# Designing a nanobody against acylphosphatase

The target is acylphosphatase from Roseibium sp.: MSEITTVHVVVEGRVQGVGYRGWCADAAVERRLSGWVRNLKSGAVEAIFSGPSDTVSDMLEHLWRGPAFARVRAVKPTPSDKVLTGEFEIRESA

The starting nanobody, numbered sequentially along its chain, is: QVQLVESGGGLVQVGGSLRLSCVVSGSNLSNDFVGWYRQAPGKRREMVADILGENLLLYAGSVKGRFTISRDNAKKTSYLQMNNVKPEDTGVYYCRLVGRPVYWGQGTQVTVSS

Predicted starting complex, target first:
């Protein structure tokens, strides 16, 4: 039984207006992760992922790639005590 | 050119310890994800341990409590301390640096014997 890990992440770079949230949500759904993704006023993308630790690690590494026109400069994860369940969501910008 | 060179592999008895090192040249470790992966014969490469960002450490369940990943950014080196090794730990261990792009080392063989 894999331990459930939740990680909050901020992605910086040319990551808004390039389809990043949709790309991110598709990747998370493919991996059966729970959580959400949204744009921030800073120009960054914010996300939370819950799932098995190896799956979350794989997702975080995948965030460096982004969709074709994205230019990811940094992926900044931090641990979270939350446990999210259910379908992965795209949330309103903040 | 970025290069990753693993060392420290070899033969180790069940219950023993090994320390693997990965020296990075041509880049720094600062903001990149640094990890160790392994591959046993006939199996796909699997995550062992990752350092994600400044201080988020993730471990495969099979090694949690037995292995410790660390890094020394001044020495441009990542370490994997393997304690209480088991036969299923046998495989080729690869250092991985994730950023833009992803880099792999050539691997170092670890063989656990009884």
């Amino acid at each position: 039984m894999s331990e459930i890990t939740t990680v909050h992440v901020v992605v910086e770079g040319r990551v808004q207006g390039v389809g990043y949230r949709g790309w991110c949500a598709d990747a998370a759904v493919e991996r059966r992760l729970s959580g959400w993704v949204r744009n921030l006023k800073s120009g960054a993308v914010e996300a939370i992922f819950s799932g098995p630790s190896d799956t979350v690690s794989d997702m975080l590494e995948h965030l460096w790639r982004g969709p074709a026109f994205a230019r990811v400069r940094a992926v900044k994860p931090t641990p979270s005590d939350k446990v999210l369940t259910g379908e992965f969501e795209i949330r309103e910008s903040a | 050119q970025v290069q990753l060179v693993e060392s420290g592999g070899g033969l180790v008895q069940v219950g023993g310890s090994l320390r693997l090192s990965c020296v990075v040249s041509g880049s720094n470790l600062s903001n990149d994800f640094v990890g160790w992966y392994r591959q046993a014969p006939g199996k796909r490469r699997e995550m062992v341990a990752d350092i994600l960002g400044e201080n988020l450490l993730l471990y495969a369940g099979s090694v949690k409590g037995r292995f410790t990943i660390s890094r020394d950014n001044a020495k441009k080196t990542s370490y994997l301390q393997m304690n209480n090794v088991k036969p299923e730990d046998t495989g080729v261990y690869y250092c991985r640096l994730v950023g833009r792009p992803v880099y792999w080392g050539q691997g170092t063989q670890v063989t656990v014997s009884s």

Structures and outcomes alike are computed, with each mutation's effect inferred from a predicted interface rather than measured.

## CDR2 against the target's helix and strands

What happens when the nanobody's Leu58 is changed to Phe? Predicted binding is about the same, so the starting design remains the baseline. Leu58 rests on the target's helix at Ser57, and the ring also reaches Ser53. However, the nanobody's Met47 loses contact with target Asp54, and its Asp50 loses a hydrogen bond to Ser57, which may offset the gain.

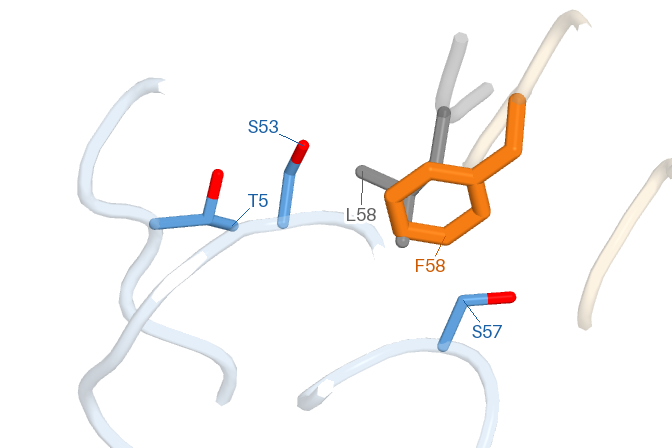
Leu58 to Phe near target Thr5, Ser53 and Ser57, with the old side chain gray, the new one orange and target residues blue. Throughout, dashed lines are the polar contacts of just the one model drawn; a bond that most other predictions lack is treated as absent in the text.

What does Leu56 to Ile do? This mutation is predicted to be neutral and is not kept. Leu56 lies on a hydrophobic patch formed by the target's strand residues Val7, Pro77 and Pro79. The equally nonpolar Ile keeps these contacts and adds Thr78, while the nanobody's Leu52 slips off target Ser57.

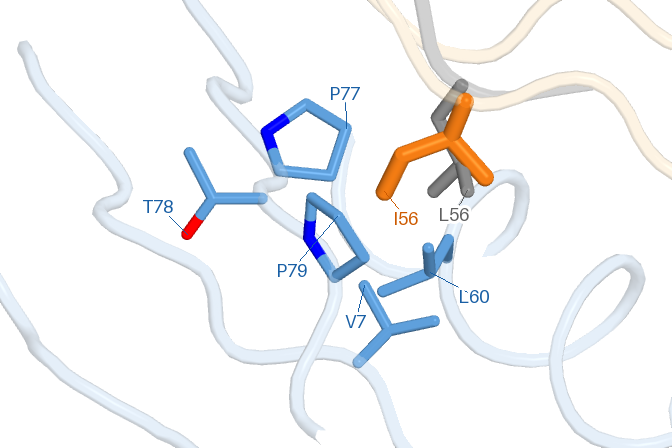
Leu56 to Ile beside target Val7, Pro77, Thr78 and Pro79.

How does Leu56 to Ser fare? Predicted binding is far weaker, and the baseline stands. The model cannot place this variant reliably. Small, polar Ser probably leaves bare the valine and prolines that both Leu and Ile cover.

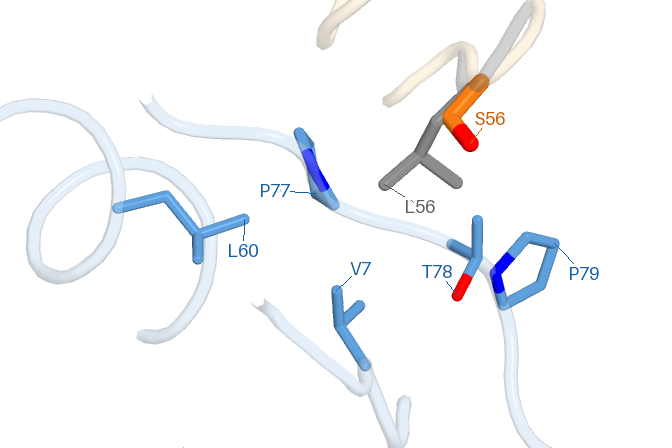
Leu56 to Ser, laid onto the baseline pose, near target Val7, Pro77 and Pro79.

What follows from Asp50 to Leu? The change is predicted to be deleterious and is dropped. Asp50 hydrogen-bonds to target Ser57 but sits near the like charge of Glu61. Leu removes both the repulsion and the ability to hydrogen-bond. With no dependable pose to inspect, we can only infer that polarity matters more here.

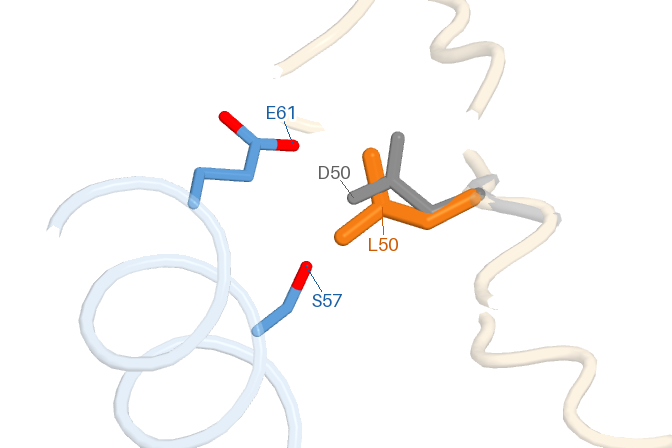
Asp50 to Leu, laid onto the baseline pose, with target Ser57 and Glu61.

What is the effect of Tyr59 to Phe? Predicted binding hardly moves, and Tyr stays. This CDR2 residue hydrogen-bonds to target Ser53 through its backbone, so the bond survives removal of the side-chain hydroxyl. The nanobody's Leu52 again loses contact with Ser57.

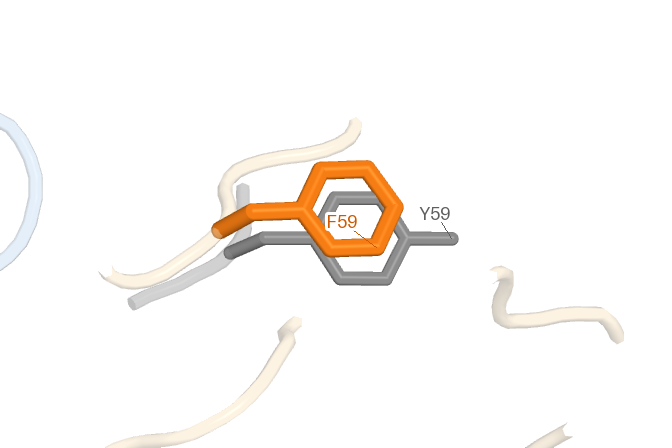
Tyr59 to Phe, with no target residue close enough to draw.

What about Gly53 to Pro in the nanobody? The prediction is neutral, leaving the baseline unchanged. Gly only grazes target Pro77, whereas the new ring sits against it, as does neighboring Leu52. In exchange, Leu52 leaves target Ser57 and the nanobody's Phe33 leaves Glu61, while Asp50 is no longer near that glutamate. Contacts seem to be redistributed without net benefit.

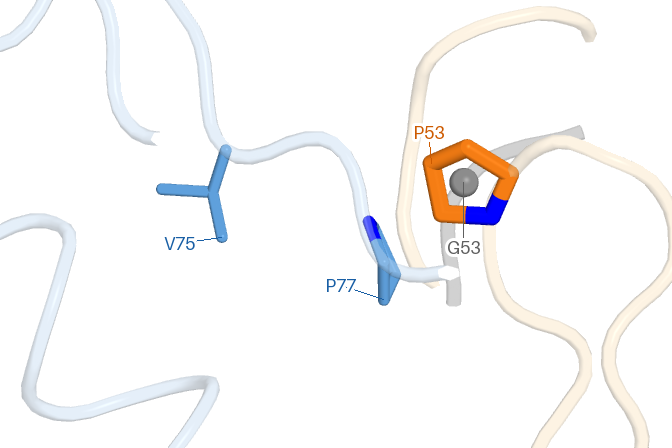
Gly53 to Pro beside target Val75 and Pro77.

## CDR3 and CDR2 along the helix

What does Arg100 to Tyr do in CDR3? Predicted binding is essentially unchanged, so Arg is retained. Arg100 lies near another positive charge, target Arg71. Tyr removes that pairing and leans on Arg65 instead, which suggests that the repulsion costs little.

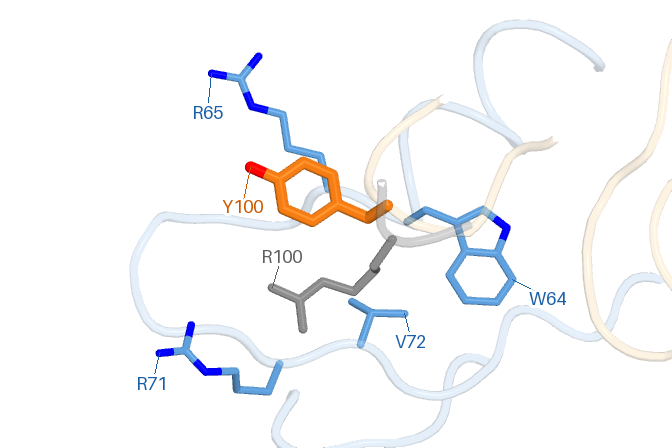
Arg100 to Tyr among target Trp64, Arg65, Arg71 and Val72.

How does Arg96 to Glu fare in the same loop? It is predicted to be strongly deleterious and is discarded. Arg96 forms a salt bridge with Glu61 on the target's helix. The variant has no reliable pose, but reversing the charge would plausibly turn that attraction into repulsion.

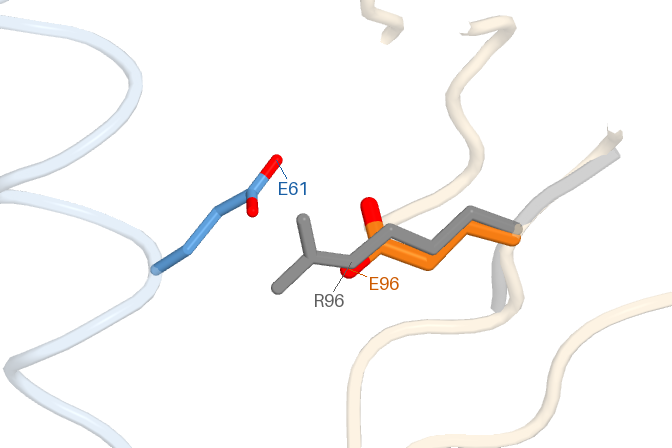
Arg96 to Glu, laid onto the baseline pose, with target Glu61.

What happens with Leu58 to Tyr in CDR2? Predicted binding is much weaker, and Leu remains. Leu58 contacts target Ser57, but the Tyr variant cannot be positioned with confidence. Since Phe is tolerated, the ring alone is an unlikely cause. The extra hydroxyl may be crowded, or buried without a partner.

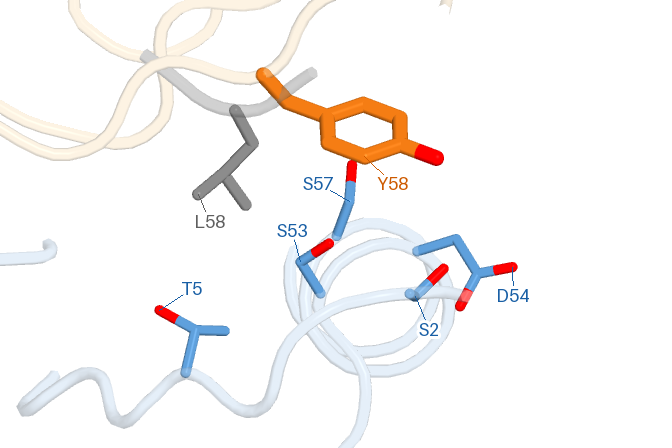
Leu58 to Tyr near target Ser2, Thr5, Ser53, Asp54 and Ser57.

What comes of pairing Asn55 to Thr with Arg96 to Lys? Predicted binding is stronger, and the double mutant becomes the baseline. Neither Asn nor Thr at CDR2 position 55 touches the target consistently, and Lys96 preserves the salt bridge to target Glu61. The nanobody's Asp50 is no longer close to Glu61, and its Leu52 loses Ser57. Reduced repulsion may help, but this round cannot separate the two mutations.

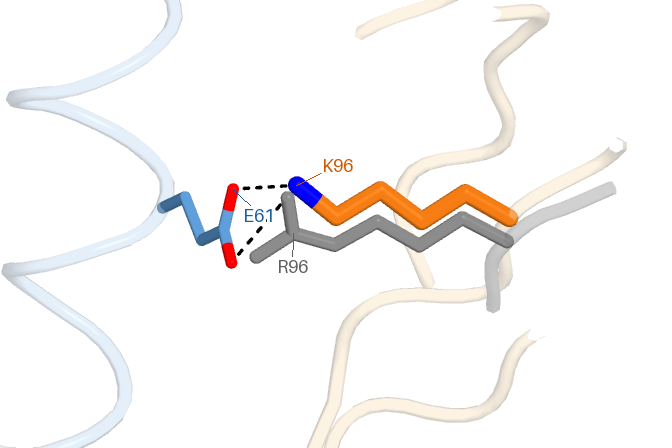
Arg96 to Lys with target Glu61.

What does Lys96 to Pro do? The predicted effect is severely deleterious, so Lys stays. No trustworthy pose emerges. Pro has no charge to offer target Glu61 and may also distort the backbone at the base of CDR3.

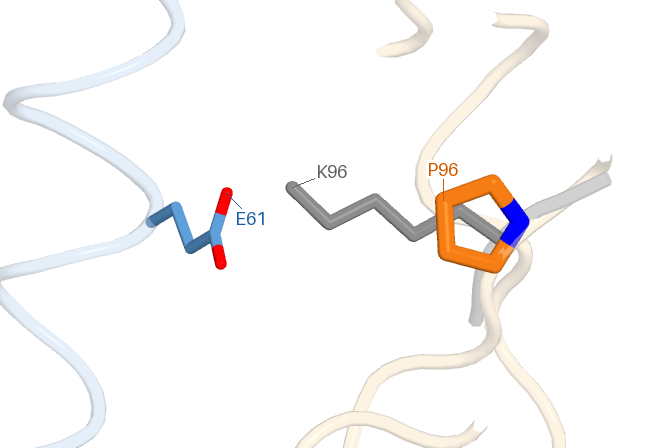
Lys96 to Pro, laid onto the baseline pose, with target Glu61.

## The loops around target Leu60, Glu61 and Pro77

What is the effect of Leu52 to Phe in CDR2? This round is predicted to be beneficial, and Phe52 joins the baseline. Leu only brushes target Leu60 and Pro77, while the larger ring presses on both, probably filling nonpolar space between helix and strand. The nanobody also gains packing from Met47 to target Ser57, from Leu58 to Thr5 and from Lys64 to Glu3.

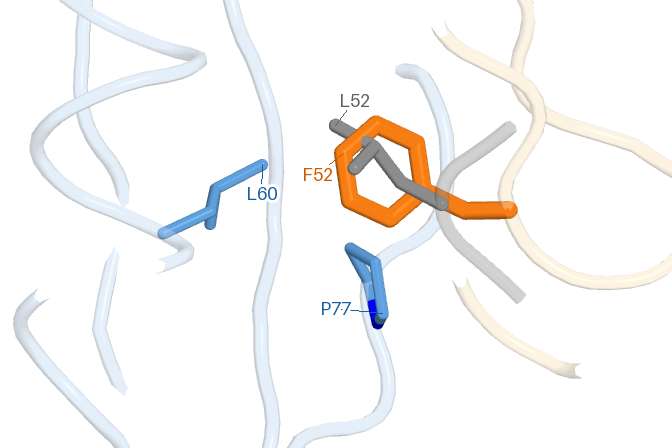
Leu52 to Phe with target Leu60 and Pro77.

How do Asp50 to Asn and Phe52 to Glu fare together? Predicted binding is far weaker, and neither is kept. In the baseline, Asp50 hydrogen-bonds to target Ser57 and Phe52 covers Leu60 and Pro77, but the variant has no convincing pose. A charge on that nonpolar surface is a plausible cause, although the contribution of Asn50 is unknown.

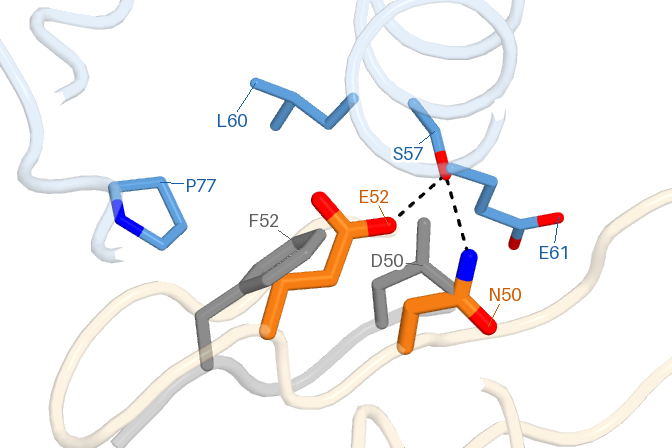
Phe52 to Glu and Asp50 to Asn near target Ser57, Leu60, Glu61 and Pro77.

What about Pro101 to Gly in CDR3? Predicted binding stays level, and the baseline holds. Pro makes no lasting target contact, and Gly only skims Arg65. The nanobody's Tyr37 gains a hydrogen bond to target Glu61 and its Phe52 reaches Ser57. Against that, Asp50 again approaches Glu61, and the extra packing that came with Phe52 at Met47, Leu58 and Lys64 disappears.

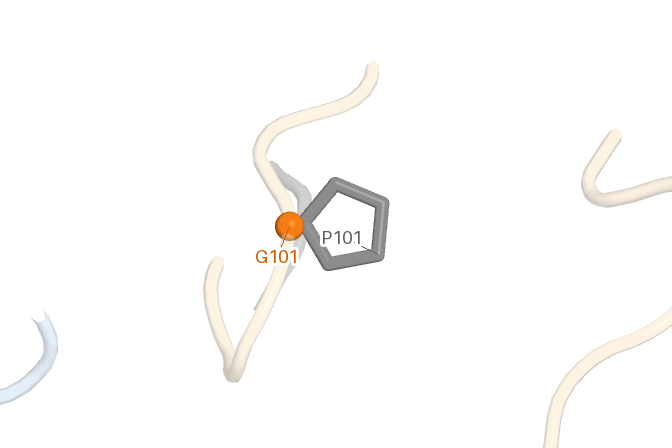
Pro101 to Gly, with no target residue close enough to draw.

What happens with Lys96 to Arg? Predicted binding is weaker, so Lys is retained. Both residues form the salt bridge to target Glu61, and the contacts do not explain the difference. This reversal does suggest that Lys96 contributed to the earlier double mutant's gain.

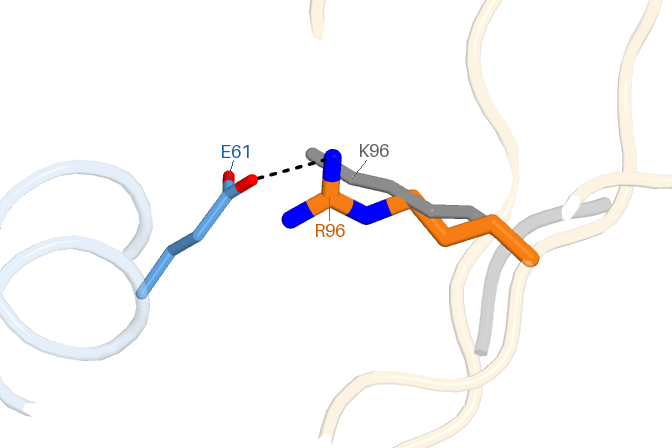
Lys96 to Arg with target Glu61.

## CDR1 and the target's helix

What does Phe33 to Ile do? Predicted binding is stronger, and Ile33 enters the baseline. In the preceding baseline, Phe33 rests on target Leu60, whereas Ile touches both Leu60 and Pro77. The nanobody's Phe52 trades Leu60 for Lys76, and its Thr55 now meets Pro79. The smaller, branched side chain may let CDR2 settle against the target's strand.

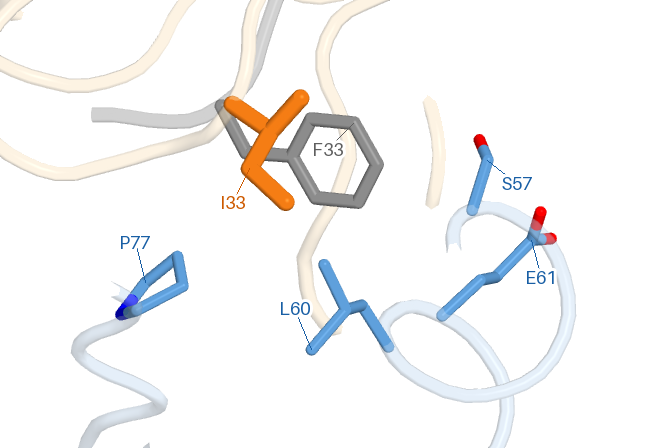
Phe33 to Ile near target Ser57, Leu60, Glu61 and Pro77.

How does Asp32 to Tyr fare? The mutation is predicted to be beneficial and is carried forward. Asp makes only glancing contact with Trp64 on the target's helix, while Tyr lies against it. An aromatic ring probably suits the broad indole surface better than a short, charged side chain does.

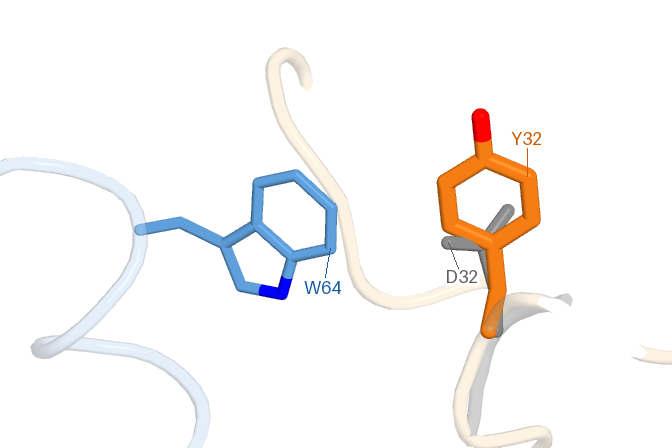
Asp32 to Tyr with target Trp64.

## What this target wants from a binder

The best design combines Asp32 to Tyr, Phe33 to Ile, Leu52 to Phe, Asn55 to Thr and Arg96 to Lys. Its interface is confidently modelled, and its predicted binding is far stronger than that of the starting nanobody.

Its sequence is: QVQLVESGGGLVQVGGSLRLSCVVSGSNLSNYIVGWYRQAPGKRREMVADIFGETLLLYAGSVKGRFTISRDNAKKTSYLQMNNVKPEDTGVYYCKLVGRPVYWGQGTQVTVSS

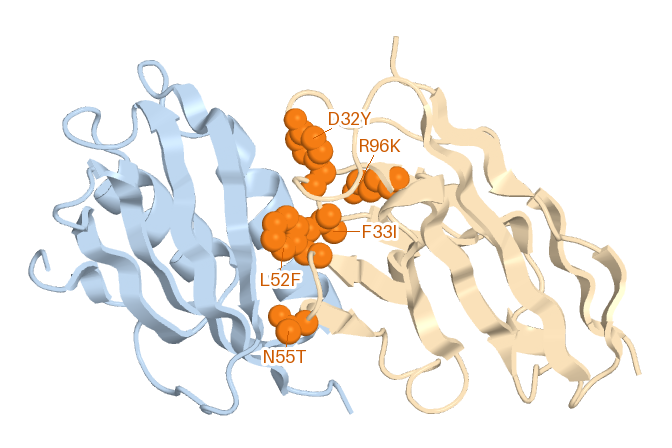
The final complex, with the target pale blue, the nanobody pale orange and the mutated side chains as orange spheres.

The predictions favor nonpolar cover across the target's helix and adjoining strands. On the nanobody, that means Tyr32 against Trp64, Ile33 against Leu60 and Pro77, Phe52 against Lys76 and Pro77, and Leu or Ile at position 56 over Val7, Pro77 and Pro79. They also favor a positive charge at position 96 facing target Glu61, preferably Lys, and keeping Asp50 as a hydrogen-bond partner for Ser57.

In the final model, the nanobody's Lys64 adds a salt bridge to target Glu3, and its Tyr59 bonds to Ser53 through the backbone. Positions 53, 59, 100 and 101 each tolerate the one alternative tried. The predictions argue against Ser at 56, Leu at 50, Tyr at 58, Glu or Pro at 96, and the combination of Asn50 with Glu52.